An antibody Fv against a Rhodococcus DUF3263 protein

The starting design is an antibody Fv that sits across a mostly helical face of its target, a DUF3263 domain-containing protein from an unclassified Rhodococcus. All structures and binding outcomes here are computed predictions, not laboratory measurements.

Starting design: VH: QVQLQESGAEVMKPGASVKISCKATGYTFTDYILEWMKQRPGGGLEYIGEIAAWFDYKYYNEKFKGKATFTADTSSNTAYMQLSSLTSEDSAVYYCARDEHYVLYWGQGTTLTVSS VL: DIELTQSPATLSVTPGDSVSLSCRASQSVVDLFHWYQQKSHEPPRLLIKYASQSVSGIPSRFSGSGSGTDFTLSINSVETEDFGMYFCGQAFHLPRTFGGGTKLEIK

Target: MNDQEQRMIEYASQWMSYGGGDDEILAEFGLTPEQFYRRLLHLVSTPRVGGPNAKARGQLGRFSSKKVAAYATLRTAPIRR

Co-folded model of the target and the binder:
């Protein structure tokens, strides 16, 4: 696992219990929140040498999947808000 | 070795529904996102969406919301895609693919023909 | 959606020629960009991952370059087995999208 991938896992783990550090993702990683969480979801879906254990992968994956769905809904939602 | 075995070719009438299966062997099914793609005659590829059975996660391309529905049976290592309200526009080859960190490893495809 | 524009649409060559195929993205996809080969009646096969990384089992005559928006697949000394369709694909933005393809055919 490379340094950027490790930083993404650490960042999400740090902020997950606070609902995520979404406002700072662009500054920290150069990614939109949707891009960050999609990458994180794919990163933790498959076990990797030096990566998080199964429990952590499950927590980060569920969190990331909800974020991807939420941001995708906002991006593509019809006018209802 | 790693294989994705899709169900056989289907010929359907307009208005029907079809369920395409994708059986995974040679790897831990729940450790990978599985993606679905459509390829119409003429070669164009379209992403339909993806499923991660471990996280109860599904994502659908907006174009296919209401058309495609993903399910998975982890006891049989099989993913399913149901296509509803079939029209001739749905005639295509449908692929499942194992996603390994954004890289796709494709099944053999299922040809769907919708004709009256 | 991210549009991937492949050029040329058709490339006619003699075996032994060296060729380059182009793919341009409408926005940066960084390096989440892959090349696939598809022969008649077969599924796509991964050739190059992450723009430039080799894939086990793929001949070394295939190489990739580029980042961001401009990507190139190079085939050094085309062999008869290489004729077919070539697609680029990006995985950086949802939805995942593919180029329209380049047909590599015998001259």
């Amino acid at each position: 696992m490379n340094d950027q991938e490790q930083r993404m896992i650490e960042y999400a783990s740090q902020w997950m219990s606070y609902g995520g550090g979404d406002d700072e993702i662009l500054a920290e990683f150069g990614l939109t929140p949707e891009q960050f969480y999609r990458r994180l979801l794919h990163l933790v879906s498959t076990p990797r040498v030096g990566g998080p254990n199964a429990k952590a992968r499950g927590q980060l994956g569920r969190f990331s999947s909800k974020k991807v769905a939420a941001y995708a809904t906002l991006r593509t939602a019809p006018i209802r808000r | 070795q790693v294989q994705l075995q899709e169900s056989g070719a289907e010929v359907m009438k307009p208005g029907a529904s079809v369920k395409i299966s994708c059986k995974a062997t040679g790897y831990t099914f729940t450790d990978y996102i599985l993606e679905w793609m459509k390829q119409r005659p003429g070669g164009g590829l379209e992403y339909i969406g993806e499923i991660a059975a471990w996280f109860d996660y599904k994502y659908y391309n907006e174009k296919f919301k209401g058309k495609a529905t993903f399910t998975a049976d982890t006891s049989s290592n099989t993913a399913y895609m149901q296509l509803s309200s079939l029209t001739s526009e749905d005639s295509a080859v449908y692929y499942c693919a194992r996603d390994e960190h954004y890289v796709l490893y494709w099944g053999q495809g299922t040809t769907l023909t919708v004709s009256s | 959606d991210i549009e991937l524009t492949q050029s040329p649409a058709t490339l006619s060559v003699t075996p032994g020629d060296s060729v380059s195929l182009s793919c341009r993205a409408s926005q940066s996809v960084v390096d989440l960009f892959h090349w696939y080969q598809q022969k008649s009646h077969e599924p796509p096969r991964l050739l190059i991952k992450y723009a430039s990384q080799s894939v086990s089992g793929i001949p070394s005559r295939f190489s990739g370059s580029g980042s961001g928006t401009d990507f190139t697949l190079s085939i050094n000394s085309v062999e008869t087995e290489d004729f077919g369709m070539y697609f680029c694909g990006q995985a950086f933005h949802l939805p995942r999208t593919f180029g329209g393809g380049t047909k590599l055919e015998i001259k």

Binder residues carry H: (heavy chain) or L: (light chain), target residues have no prefix, and numbering runs sequentially along each chain. In CDR-H2, H:W54, H:F55, H:Y57 and H:Y59 lie along the target from R57 to R75. H:E50 forms a salt bridge with R38, CDR-H3 meets R39, H42, T46 and R48, and CDR-L3 covers Q35 and R38. Each candidate is made from, and compared with, the best design so far, called the parent.

1. What are H:Y32T, H:E50G and H:F55Y together likely to do to binding? Likely diminish it greatly, and the model cannot place the binder reliably. Glycine cannot keep H:E50's salt bridge to R38 or its hydrogen bond to H42. That is a plausible cause, although the rings against T46 and L41 change too.

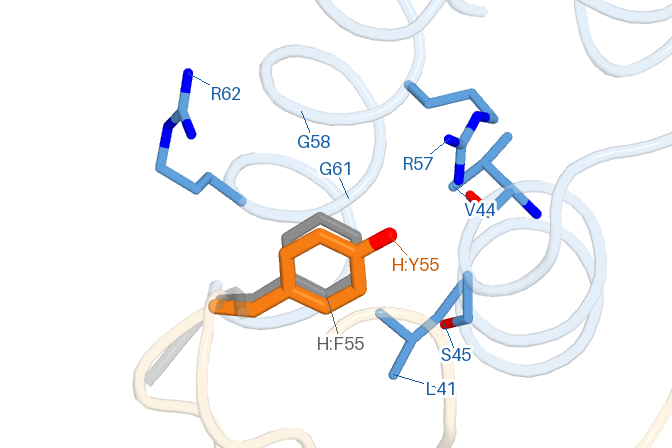
H:F55Y laid onto the parent's pose near L41, S45, G58 and G61, with the old side chain gray, the new one orange and target residues blue. Dashes in these pictures mark polar contacts in a single prediction; the discussion ignores those that don't recur across predictions.

2. Is H:I33T with H:Y102F positive, negative or null for predicted affinity? Null, most likely, so the parent stays. The smaller threonine keeps H42 but lets go of L41 and S45. Phenylalanine gives up tyrosine's hydrogen bond to the R39 backbone, still rests against R39 and H42, and adds R38, suggesting that the hydroxyl is dispensable.

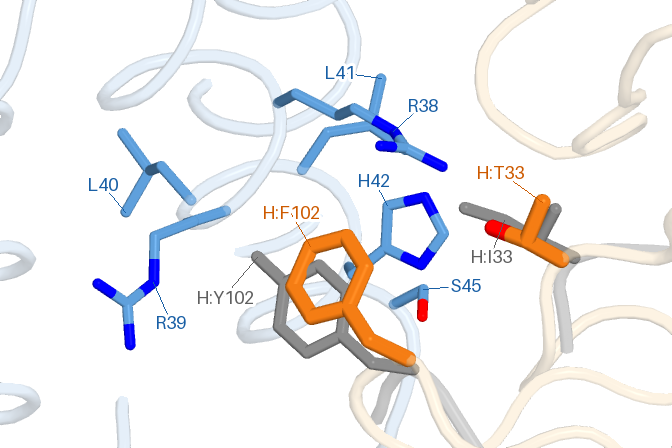
H:Y102F and H:I33T beside R38, R39, L41, H42 and S45.

3. Do H:Y32F, H:D99Y and L:F92Y affect how the binder binds? They seem to: predicted binding weakens sharply, leaving no dependable pose. H:D99 hydrogen-bonds to H42 in the parent, and a bulky tyrosine may not fit there. The other replacements only remove or add a hydroxyl, near T46 and Q35 respectively, but cannot be ruled out.

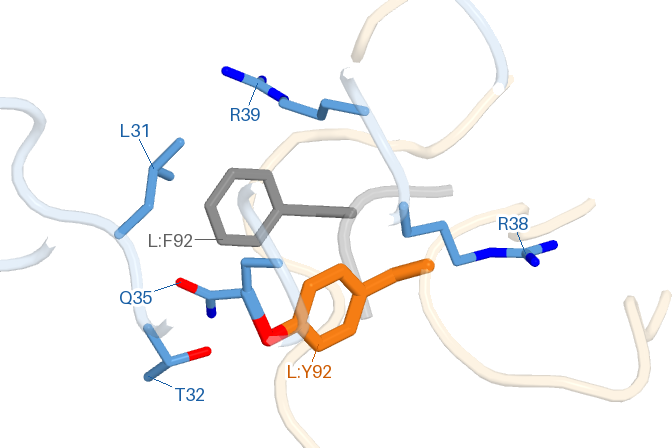
L:F92Y with L31, Q35, R38 and R39.

4. Does binding get worse or better with H:W54K and L:F92K? Worse, by prediction. H:W54's packing against R57 and G58 gives way to a hydrogen bond with the S45 backbone. L:K92 loses the ring's contacts with L31 and Q35 and brings a positive charge near R39. This arginine-rich surface probably suits rings better than lysines.

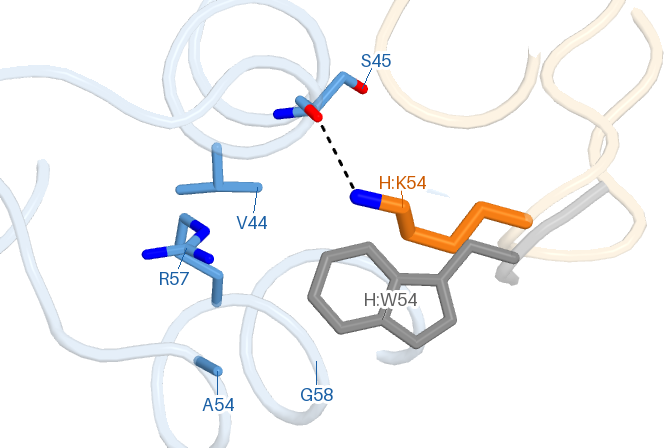
H:W54K near S45, R57 and G58.

5. What should we expect from H:Y32F, H:F55Y and H:Y57H? Diminished binding, in the model. H:Y55 keeps its packing and adds hydrogen bonds to the V44 and R57 backbones, while H:H57 bonds to S65 but loses V68. H:F32 only grazes S45 and T46, and L:F92 picks up R39. The new contacts apparently fail to repay the lost packing.

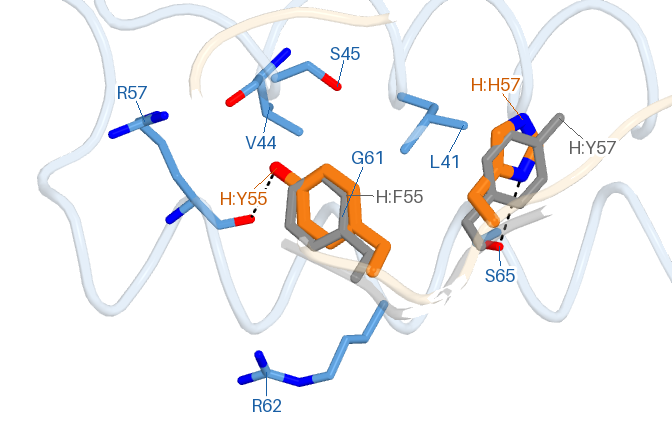
H:F55Y and H:Y57H among L41, V44, R57 and S65.

6. How does H:E100D rate for predicted affinity? Positive, most likely, and this candidate becomes the parent. The CDR-H3 side chain keeps its charge and shortens by one carbon. Neither version touches the target steadily, so the contacts do not explain the gain.

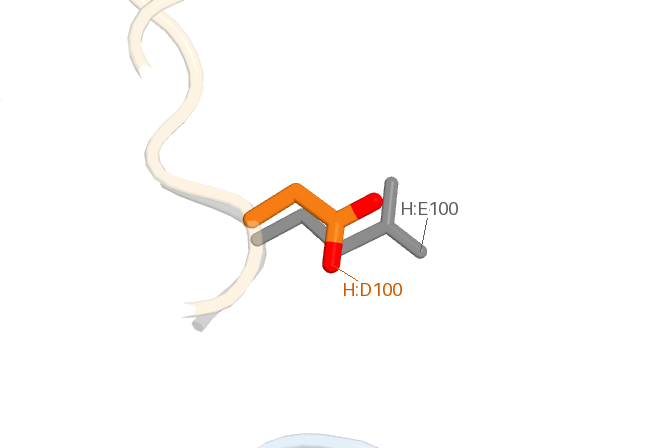
H:E100D, with no target residue close enough to draw.

7. Does pairing H:Y59T with H:Y102S affect binding? It seems to: modelled binding is far weaker, and the binder's position becomes uncertain. In the parent, H:Y59 lies against A72 and hydrogen-bonds to R75, while H:Y102 covers R39 and H42. Short side chains probably cannot span either gap, even though they keep a hydroxyl.

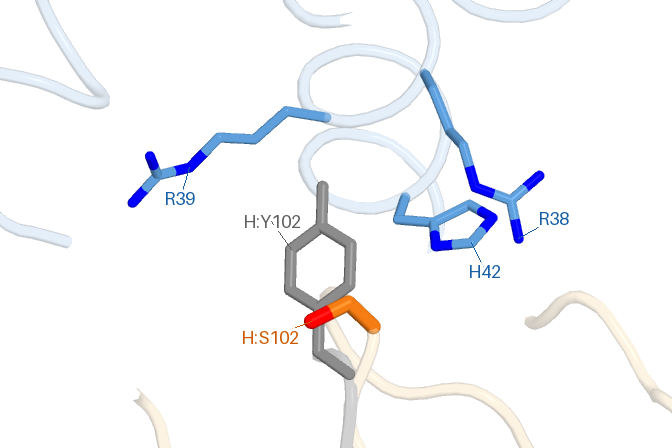
H:Y102S beside R38, R39 and H42.

8. Is binding worse or better with H:F55H, H:Y57W and L:F92G? Much worse, the prediction says, with no trustworthy pose. A more polar ring replaces H:F55 beside L41 and V44, a larger one replaces H:Y57 against S65 and V68, and glycine removes the side chain touching L31, Q35 and R39. Any of these could contribute.

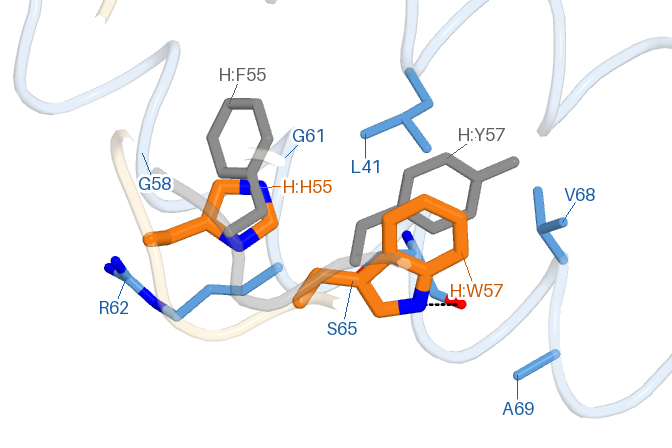
H:F55H and H:Y57W near L41, G61, S65 and V68.

9. What is H:H101F likely to do to predicted binding? Likely diminish it greatly. In this parent, the histidine touches T46 and R48 and hydrogen-bonds to R48. Phenylalanine keeps R48 and meets H42 and L43, but loses T46 and the bond. This site appears to value a polar ring over extra hydrophobic contact.

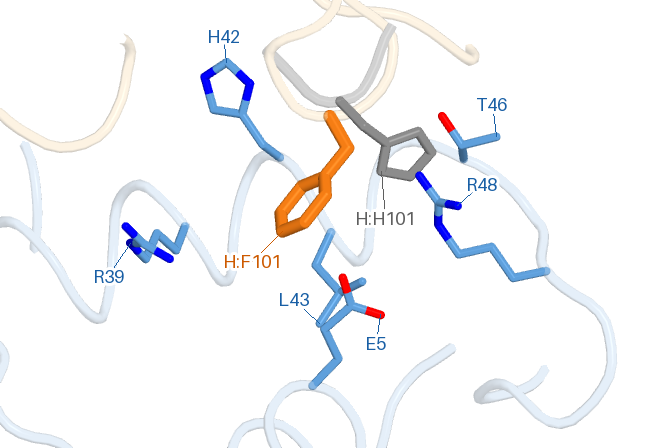
H:H101F among H42, L43, T46 and R48.

10. Are H:F55H, H:Y102L and L:A91L together positive, negative or null? Strongly negative for expected affinity, and no clear pose emerges. Histidine again makes H:F55's site more polar, and leucine replaces the ring over R39 and H42. L:A91 bonds to R38 through its backbone, so a larger side chain might crowd that approach. These effects cannot be separated.

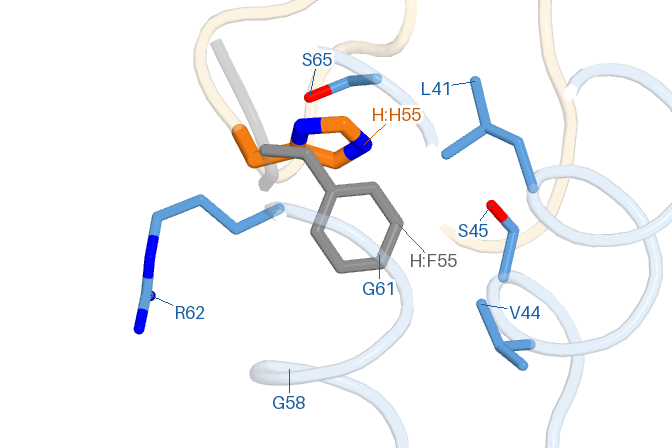
H:F55H with L41, V44, S45, G58 and G61.

11. Do L:V29I and L:H93S make a difference? They seem to: predicted binding improves, and both enter the parent. Serine keeps histidine's hydrogen bond to Q35, and neither residue at L:29 makes steady contact. Elsewhere, H:D99 settles against H42 and the L:F92 backbone bonds to R39, while H:D31 loses a salt bridge to R57, H:I33 leaves L41 and H:F55 leaves G58. A small shift in seating may be responsible, but neither replacement can take sole credit.

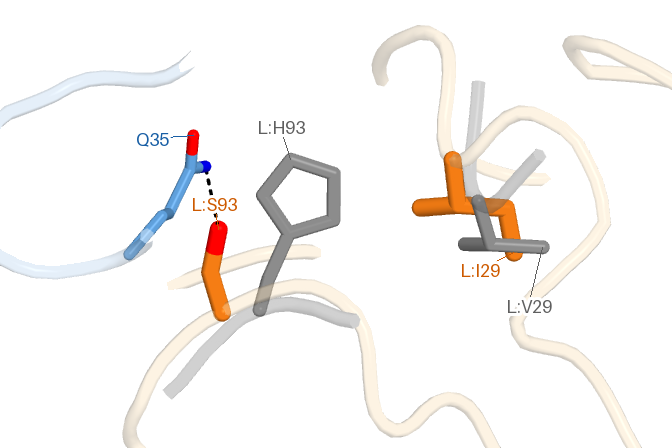
L:H93S and L:V29I, shown with Q35.

12. Does H:A52L make predicted binding worse or better? Most likely neither, and it is not kept. Alanine has no steady contact at this CDR-H2 position, and leucine only brushes L41 and S45. Meanwhile H:W54 loses G58 and L:A91 loses its backbone bond to R38, perhaps cancelling any benefit.

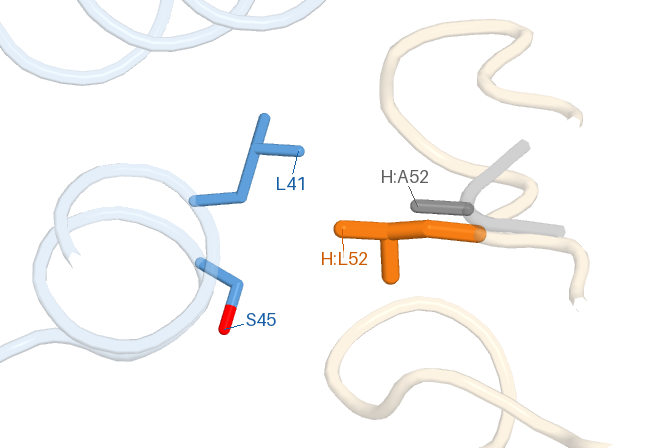
H:A52L beside L41 and S45.

13. What is H:I33F with H:A52L expected to do to binding? Likely nothing, so the parent stands. Phenylalanine adds L41 to its position's contact with H42, and leucine now packs against L41 and S45. However, H:F55 trades V44 and S45 for G58 and R62, and H:D99 loses its packing against H42. Extra bulk seems merely to redistribute contact.

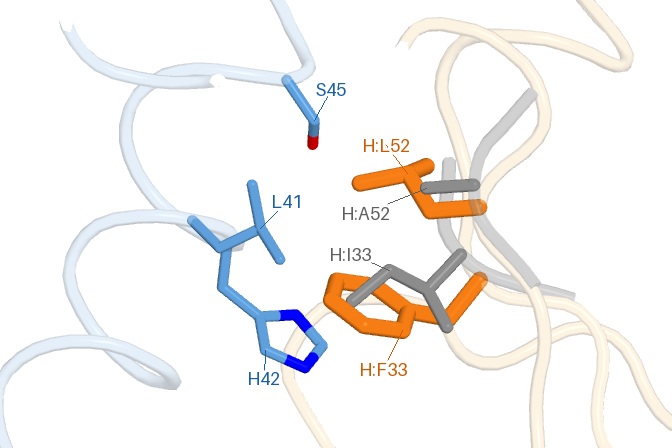
H:I33F and H:A52L near L41, H42 and S45.

14. How do H:D31S, H:Y32L and H:Y102F rate for computed affinity? Positive, most likely, and all are carried forward. Both CDR-H1 positions ease away from T46: serine only skims it and leucine has no steady contact. H:F102 adds R38 to R39 and H42. Elsewhere, H:I33 gains S45, H:F55 gains R62 and the H:D56 backbone bonds to S65, while L:F92 loses its bond to R39. Since H:Y102F also appears in the neutral candidate 2, the gain may depend on the combination.

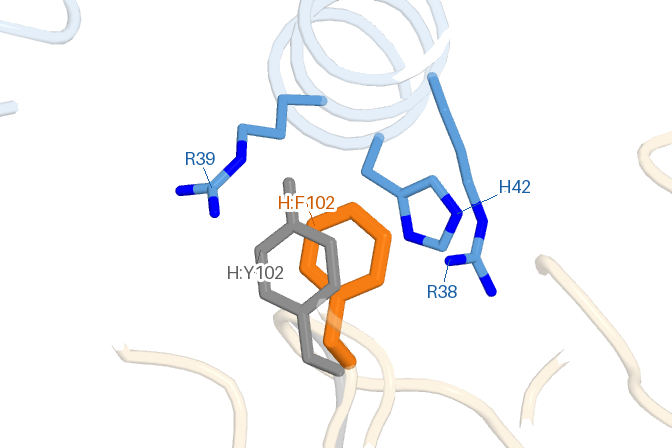
H:Y102F with R38, R39 and H42.

15. Does H:Y59K affect how the binder binds? It seems to: predicted binding falls steeply, with no reliable placement. Lysine removes the ring on A72 and the hydroxyl available to R75, and would put a positive charge near that arginine. Lost contact and repulsion are both plausible causes.

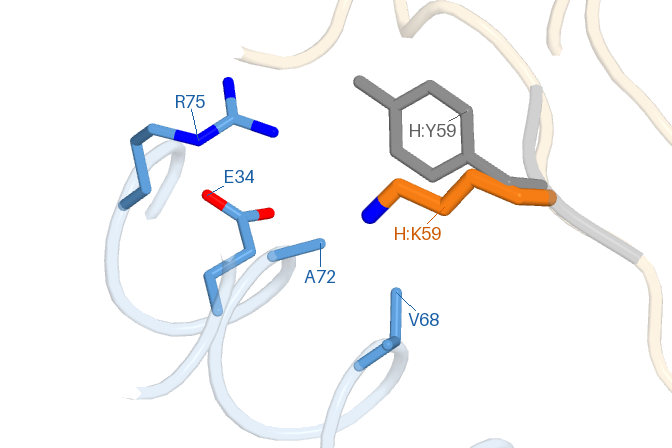
H:Y59K laid onto the parent's pose near E34, V68, A72 and R75.

16. Is binding worse or better with H:F55D, L:L32Y and L:L94E? Far worse in the model, which finds no convincing pose. Aspartate would bury a charge beside L41 and V44. Glutamate at L:94 would lie near R38 but also the like-charged E34, and tyrosine adds bulk where L:L32 meets R39. Charge at packing sites is a likely, though unisolated, cause.

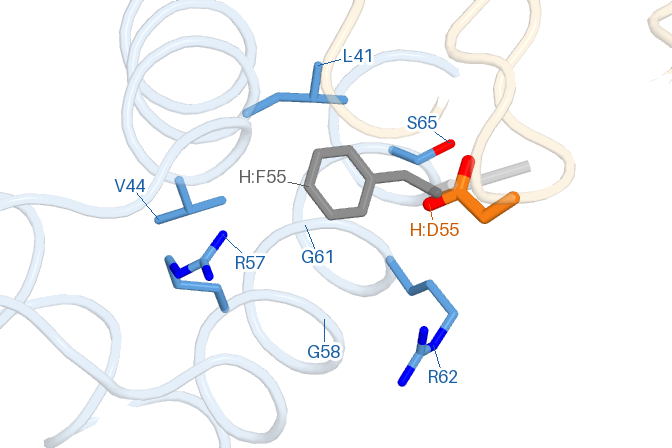
H:F55D laid onto the parent's pose among L41, V44, G58, G61 and R62.

The best design is candidate 14, which carries H:D31S, H:Y32L, H:E100D, H:Y102F, L:V29I and L:H93S. It is predicted to bind far better than the starting design, and its interface is modelled with confidence.

Final design: VH: QVQLQESGAEVMKPGASVKISCKATGYTFTSLILEWMKQRPGGGLEYIGEIAAWFDYKYYNEKFKGKATFTADTSSNTAYMQLSSLTSEDSAVYYCARDDHFVLYWGQGTTLTVSS VL: DIELTQSPATLSVTPGDSVSLSCRASQSIVDLFHWYQQKSHEPPRLLIKYASQSVSGIPSRFSGSGSGTDFTLSINSVETEDFGMYFCGQAFSLPRTFGGGTKLEIK

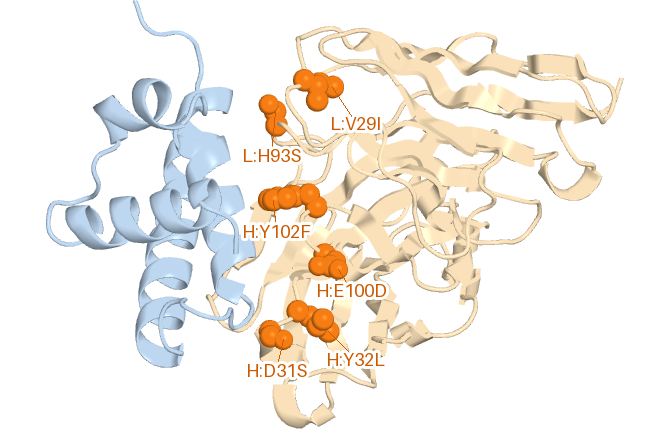
The whole final complex, with the target pale blue, the binder pale orange and side chains that differ from the start as orange spheres.

Against this target, the predictions favor an aromatic CDR-H2: H:W54 on R57 and G58, a nonpolar H:F55 over L41, V44, G58 and G61, H:Y57 on S65 and V68, and H:Y59 reaching A72 and R75. In CDR-H3 they favor hydrogen-bonding side chains at H:99 and H:101, facing H42 and R48, and a ring at H:102 that needs no hydroxyl. Single replacements support H:Y59 and H:H101 most directly.

The best model also meets target arginines with acids, pairing H:E35 and H:E50 with R38 and L:D31 with R39. In CDR-L3, a small L:A91 offers its backbone to R38, L:S93 bonds to Q35, and hydrophobic L:F92 and L:L94 pack alongside.

The predictions argue against charged or much smaller residues at the aromatic sites of CDR-H2, CDR-H3 and CDR-L3, especially lysine near target arginines. Extra bulk at H:33 and H:52 brings no expected benefit. The gains come with modest changes, mostly around the interface's edge, that leave its aromatic core in place.